The target is DNA polymerase III polC-type from Lactobacillaceae, possibly a single domain of it.

Target sequence: MFKMNAETIFAVVDLETTGTSVKDGDRMIQFGCALMQHGKIIQTISQLVNPDRSVPVAIQRLTGLDPNRLVAAPYFEEIAKTLHQLLTDTVFVAHNVNFDYPFLNAEFERVGLPKLQLAAIDTVELAQILLPEISSFRLPDLTSYLQIESR

Starting binder, a 93-residue minibinder: LVYPLLYVAFRLLARRVAREAVEENPSGGLVIDDVEVSPENDPRFNVPRELRERAARQLEELQASGDPEAQRQAAKVENVMDGFGPEARKRFQ

A model of the two together, with the target as the first chain:
């Protein structure tokens, strides 16, 4: 059982991908992260990633990411070691963590890095525990319900 | 207590930061910004007091329950709150 304390660093991660399975050929197209410690955001990380393959039109529409920018972005292999070091010894946080965490680790493994072994927190689960009455836990609906400004 | 819910907003923040960095650096280099953002002072994290109080009551009900699953859920939330430290918890009660 992982015990958290005041020195814990949370890595709040949001991935955009071409699909759901690295083993089936899907790749990351955007990595976003906010590191949090002592109740404050202390670092933000952003990176478009060249997936080295075509991006389905549905994904382009959902994400709003311009495929021409993705072609100009680094491949995951070029940034993987830096991301791996950044996330080491953090608590991994994501909305639907059972997607983002194994996807990211599959990408690390694909490029020859070991999987990260982190405690993981699912913000969907936390919202379900604390706000069981709401009808949707999709991120846009939840942010609207909580009246959190999004741009 | 509000901190777990604020992680939903962090996902939006992380995505916005990634888009802005690419627009400023189209060559695609990895952008890491050292910042200090206190969620209580940022309108992107301004959850209404009524909702924060509702979440606090839900946690109390889970803690008072005799149901083992409710106790496990409460313990998970408490562990996350411990990661923010006692000063941050006081500010969001």
């Amino acid at each position: 059982m992982f015990k958290m304390n005041a020195e814990t660093i949370f890595a709040v991660v949001d991935l955009e991908t071409t699909g759901t399975s690295v083993k089936d050929g899907d790749r990351m197209i955007q990595f976003g992260c906010a590191l949090m410690q002592h109740g404050k955001i202390i670092q933000t990380i952003s990176q478009l990633v060249n997936p080295d393959r075509s991006v389905p039109v549905a994904i382009q529409r959902l994400t709003g990411l311009d495929p021409n920018r993705l072609v100009a972005a680094p491949y995951f292999e070029e940034i993987a070691k830096t991301l791996h070091q950044l996330l080491t010894d953090t608590v991994f946080v994501a909305h639907n963590v059972n997607f983002d965490y194994p996807f990211l680790n599959a990408e690390f493994e694909r490029v020859g890095l070991p999987k990260l072994q982190l405690a993981a927190i699912d913000t969907v689960e936390l919202a379900q525990i604390l706000l069981p009455e709401i009808s949707s836990f999709r991120l846009p609906d939840l942010t609207s319900y909580l009246q959190i400004e999004s741009r | 207590l509000v901190y777990p819910l604020l992680y939903v907003a962090f996902r939006l923040l992380a995505r916005r930061v990634a888009r802005e960095a690419v627009e400023e650096n189209p060559s695609g280099g990895l952008v890491i910004d050292d910042v200090e953002v206190s969620p209580e002072n940022d309108p992107r994290f301004n959850v209404p007091r009524e909702l924060r109080e509702r979440a606090a009551r839900q946690l109390e009900e889970l803690q008072a329950s005799g149901d083992p699953e409710a106790q496990r859920q409460a313990a998970k939330v408490e562990n996350v709150m411990d990661g923010f430290g006692p000063e941050a918890r006081k500010r969001f009660q």

Every structure and effect described here is a computed prediction, not a measurement.

## Design 1: positions 14 and 58

Substituting A14→V and Q58→R in the binder leaves predicted affinity essentially unchanged, so the starting design remains the running best. In the first helix, valine extends alanine's contact with target C33 to D14, G32 and A34. R58 merely reproduces glutamine's contacts, including a hydrogen bond to the backbone of target I129.

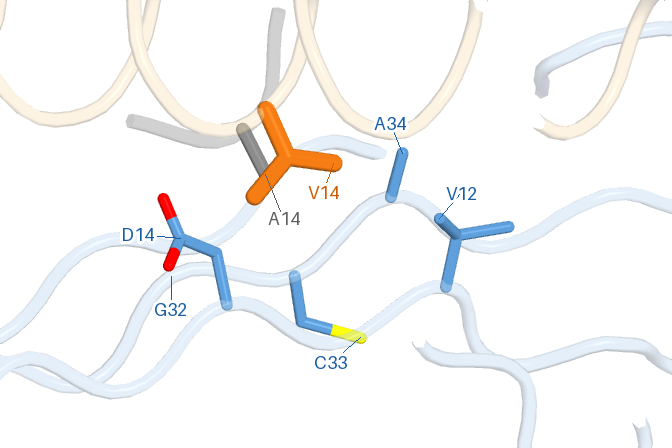
A14→V beside target D14, G32, C33 and A34, with the old side chain gray, the new orange and target residues blue. Here and below, any dashes link polar atoms that lie close in one sampled model; the text goes by what most predictions agree on, which may be fewer bonds.

## Design 2: positions 33, 36 and 46

D33→E, E36→D and N46→R are together expected to enhance affinity, and all three enter the running best. The contacts do not explain the gain. Binder strand residue 33 still pairs with target T44 through its backbone, D36 retains the salt bridge to target K40, and loop residue 46 stays peripheral.

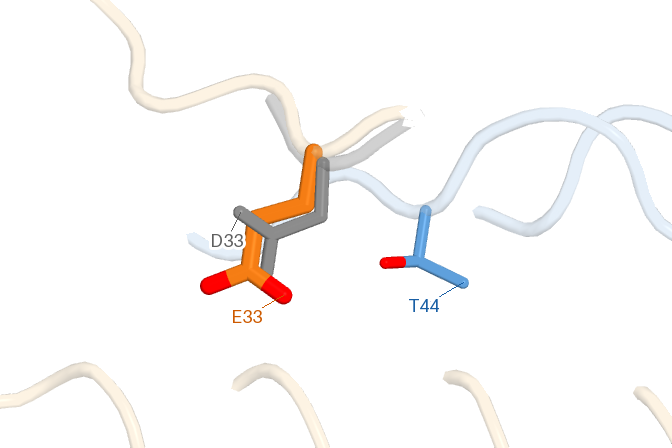
D33→E beside target T44.

## Design 3: positions 10, 51 and 59

With F10→M, L51→K and L59→F, predicted binding is about the same, and design 2 stands. Binder F10 lay against target V12, M36 and I41, whereas methionine finds no consistent partner. In the second helix, K51 keeps target Y145 but loses L146, and F59 only grazes target L130.

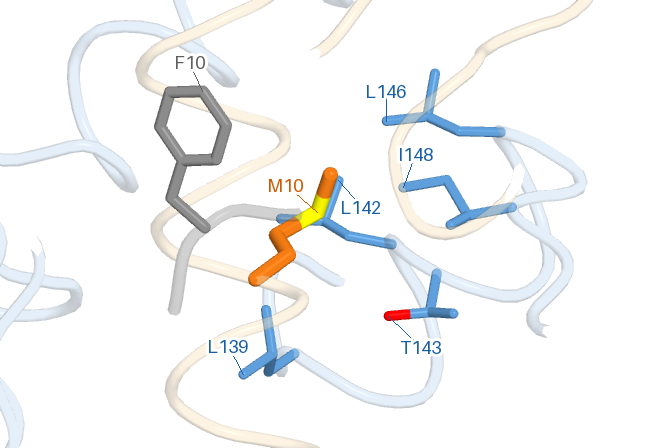
F10→M near target L139, L142 and T143, with the old binder overlaid on the new pose.

## Design 4: positions 10, 55 and 76

Predicted binding is much weaker with F10→V, A55→F and K76→N, which are discarded. Binder V10 moves to target L139 and T143, the bulky F55 meets target L130 and L131, and N76 loses lysine's salt bridge to target E125. Design 3 tolerated losing the contacts of binder F10, so that loss alone is an unlikely explanation.

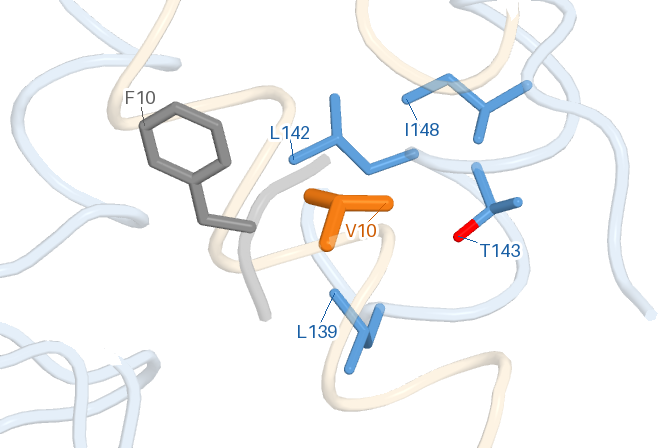
F10→V near target L139 and T143, with the old binder overlaid on the new pose.

## Design 5: positions 18, 82 and 83

A18→H, D82→G and G83→S are expected to reduce affinity and are dropped. Binder H18 adds a hydrogen bond to target Q30, and S83 reaches target F10, but G82 cannot form aspartate's salt bridge to target K3. Glycine may also loosen the third helix, although no substitution is tested alone.

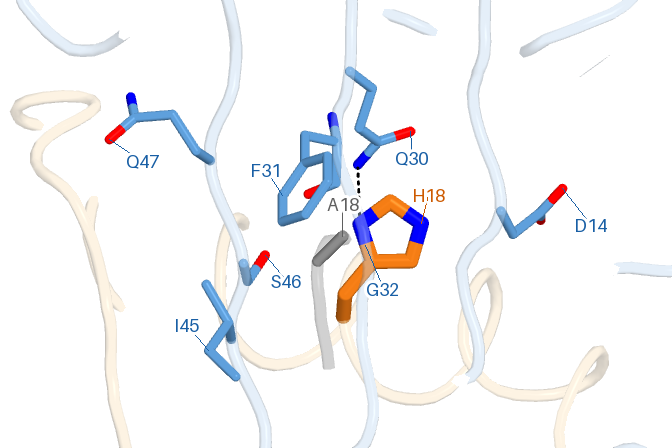
A18→H beside target Q30, G32 and S46.

## Design 6: positions 30, 37 and 58

Combining L30→V, V37→A and Q58→R weakens predicted binding, so design 2 is retained. Binder V30 trades packing against target Q47 for I79 and L83. A37 keeps its backbone hydrogen bond to target I41 but no longer packs against it. R58 again mimics glutamine, suggesting that the cost lies in the shortened loop side chains.

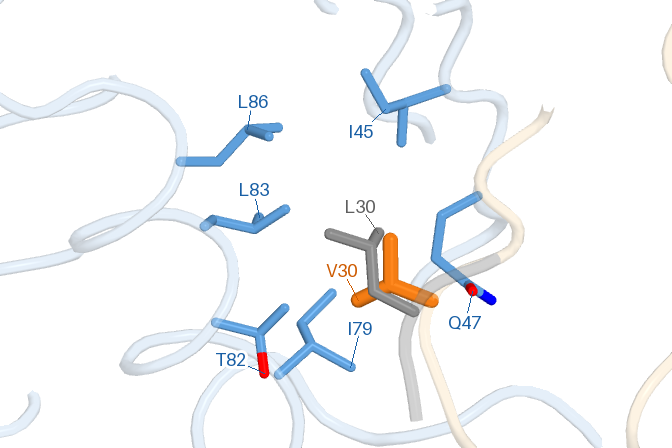
L30→V among target Q47, I79, T82 and L83.

## Design 7: positions 14 and 88

A14→G with A88→E is expected to reduce affinity, and neither is kept. Glycine gives up alanine's contact with target G32 and C33, while binder residue 88 remains marginal. The pose shifts, and binder P4 and L5 lose hydrophobic contacts. Position 14 may need a side chain to seat the helix, as both alanine and valine provide.

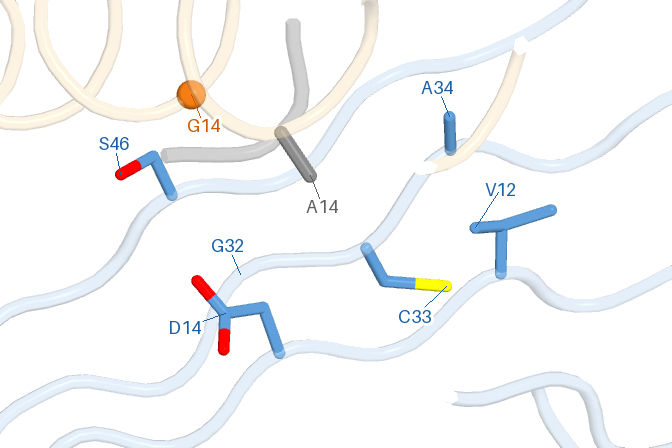
A14→G near target G32 and C33.

## Design 8: positions 11 and 16

Predicted binding is much stronger with R11→L and R16→Q, and this design becomes the running best. Binder R11 formed a salt bridge with target D14. Leucine instead occupies the largely hydrophobic patch of target F10, M36, V93 and T123, previously held by binder Y7. Q16 contacts target S150 in place of R151.

The first helix appears to slide by about a turn: binder A18 now lies where A14 did, while R15 pairs with target D14. Burying leucine while keeping that charge satisfied plausibly explains the gain, though Q16 may contribute.

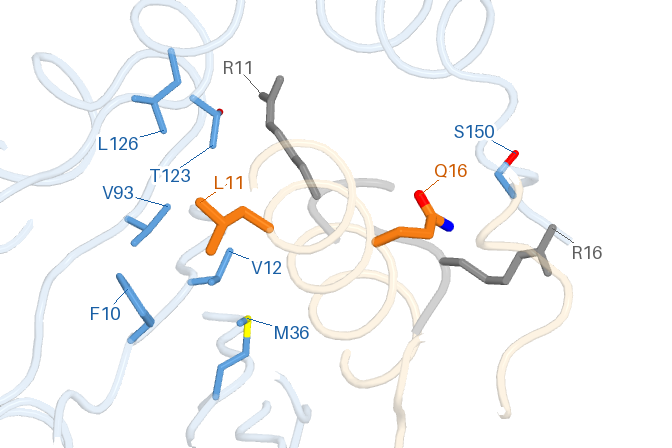
R11→L and R16→Q with target F10, M36, V93, T123 and S150, with the old binder overlaid on the new pose.

## Design 9: positions 30, 34 and 46

L30→H, D34→G and R46→Y weaken predicted binding and are not carried forward. Binder H30 loses both packing and a backbone hydrogen bond with target Q47, and G34 loses a hydrogen bond to target Q43. Y46 gains contact with target Q147. Disturbance of the binder strand and the loop before it is a plausible cause.

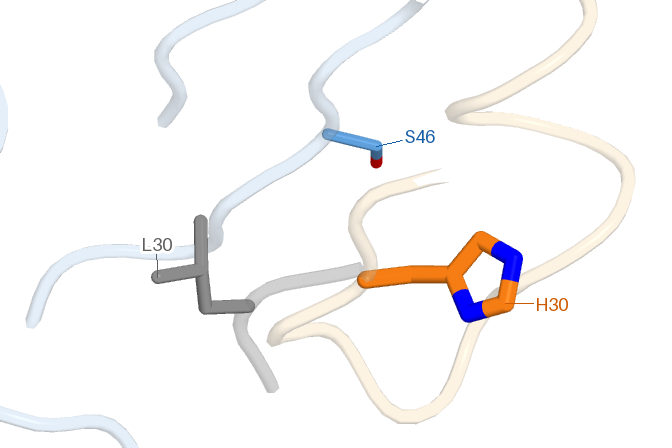
L30→H near target S46, with the old binder overlaid on the new pose.

## Design 10: positions 10 and 16

F10→Y and Q16→Y make little difference to predicted affinity, leaving design 8 in place. Binder Y10 preserves the ring's contacts with target M36, G39, K40 and I41 and adds a hydrogen bond to the I41 backbone. Y16 bonds to target T143 and spreads across I148 to S150. These bonds may only replace ones made with water.

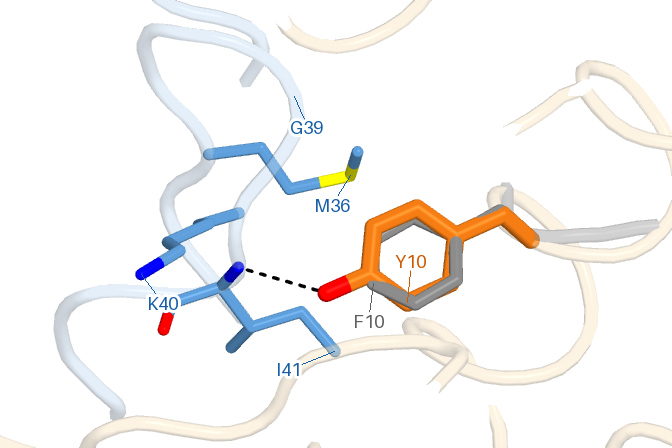
F10→Y against target M36, G39, K40 and I41.

## Design 11: positions 16 and 29

Predicted binding holds steady with Q16→N and G29→N, and neither is adopted. Binder N16 still touches target S150 and adds a hydrogen bond to the I148 backbone. Like glycine, N29 only skirts target S46 and Q47.

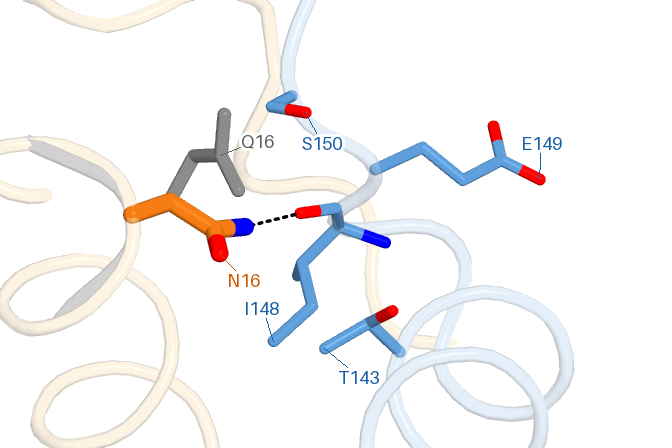
Q16→N beside target I148 and S150.

## Design 12: positions 29 and 84

No appreciable change in affinity is expected from G29→A and F84→L, so the running best stands. Binder residue 29 remains peripheral. In the third helix, L84 keeps target F10 but loses M36 and G39, suggesting that a smaller hydrophobic group suffices.

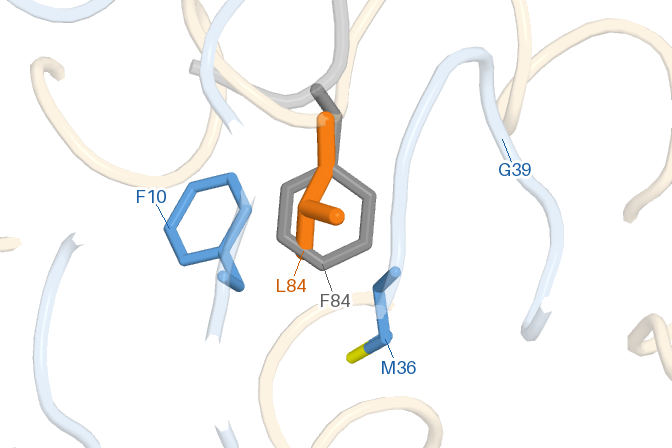
F84→L near target F10, M36 and G39.

## Design 13: positions 34 and 82

D34→L and D82→V leave predicted affinity level and are set aside. Binder residue 82 hardly contacts the target in either form. L34 forfeits the hydrogen bond to target Q43, so losing that bond is unlikely to explain design 9 by itself.

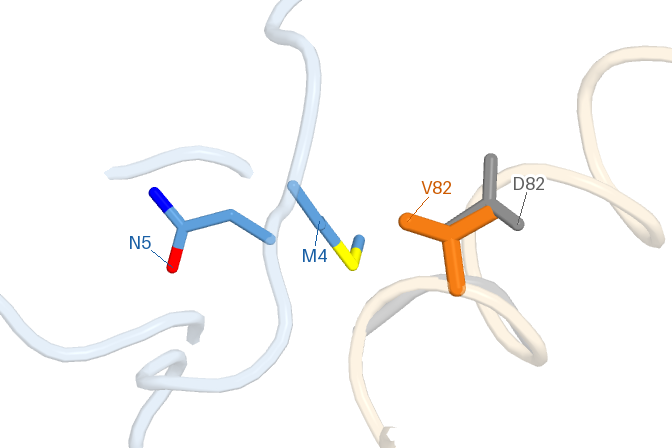
D82→V near target M4 and N5.

## Design 14: positions 31 and 83

With V31→N and G83→H, predicted binding again matches that of design 8, which is retained. Binder residue 31 pairs with target S46 through its backbone, which asparagine supplies equally well. H83 adds packing against target T8 and F10 without evident benefit.

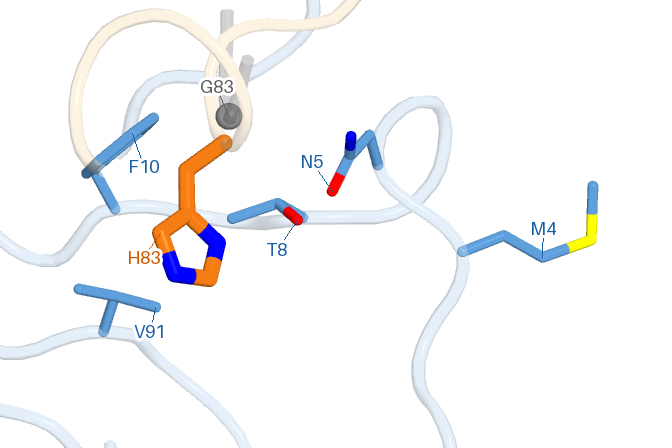
G83→H beside target T8 and F10.

## Design 15: positions 12 and 31

L12→M and V31→F are neutral for predicted affinity and are not kept. Methionine, similarly hydrophobic, preserves leucine's contacts with target T123 and L142. Binder F31 maintains the backbone pairing with target S46.

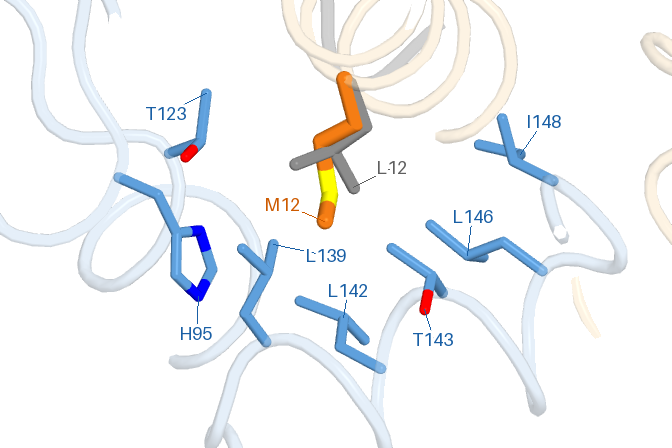
L12→M beside target T123 and L142.

## Design 16: positions 30 and 84

L30→Y and F84→Y yield about the same predicted binding, so the running best is unchanged. Unlike histidine, binder Y30 keeps both interactions with target Q47, and it also reaches I45 and T82. Y84 reproduces phenylalanine's contacts with target F10, M36 and G39.

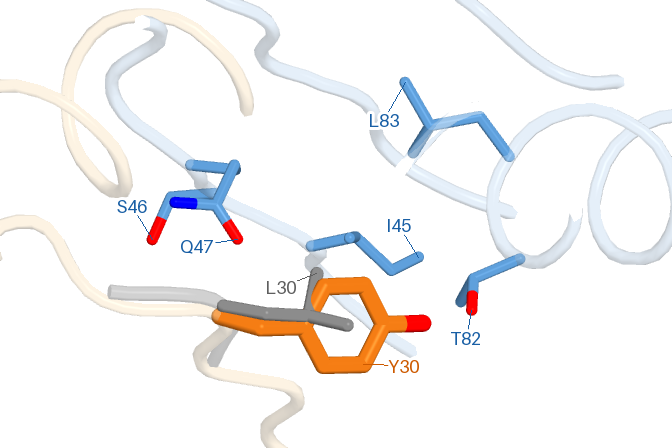
L30→Y against target I45, Q47 and T82.

## What the predictions favor

Design 8 is the best overall, with much stronger predicted binding than the start. It carries R11→L, R16→Q, D33→E, E36→D and N46→R.

Final sequence: LVYPLLYVAFLLLARQVAREAVEENPSGGLVIEDVDVSPENDPRFRVPRELRERAARQLEELQASGDPEAQRQAAKVENVMDGFGPEARKRFQ

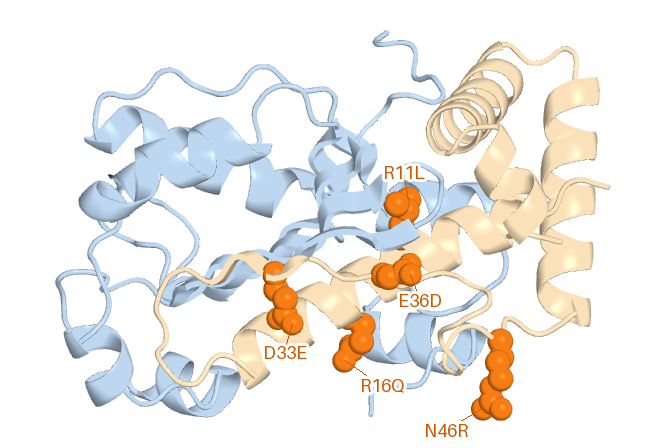
The final complex, with the target pale blue, the binder pale orange and side chains that differ from the start as orange spheres.

The predictions favor a first helix with leucine at binder position 11, against target F10, M36, V93 and T123, and R15 paired with target D14. An aromatic ring at binder position 10 and leucine or methionine at 12 flank this anchor. Binder position 16 accepts glutamine, asparagine or tyrosine, and 84 accepts leucine or an aromatic residue.

Binder residues 31 to 37 pair with target I41 to S46 largely through backbone bonds, leaving latitude at 31, 33 and 34. Leucine or tyrosine at binder position 30 maintains packing against target Q47.

Changes to avoid, though tested only in combination, include glycine at binder positions 14, 34 or 82, valine or histidine at 30, alanine at 37, and the combination of V10, F55 and N76. Extra contacts at the edges of the interface bring little predicted benefit.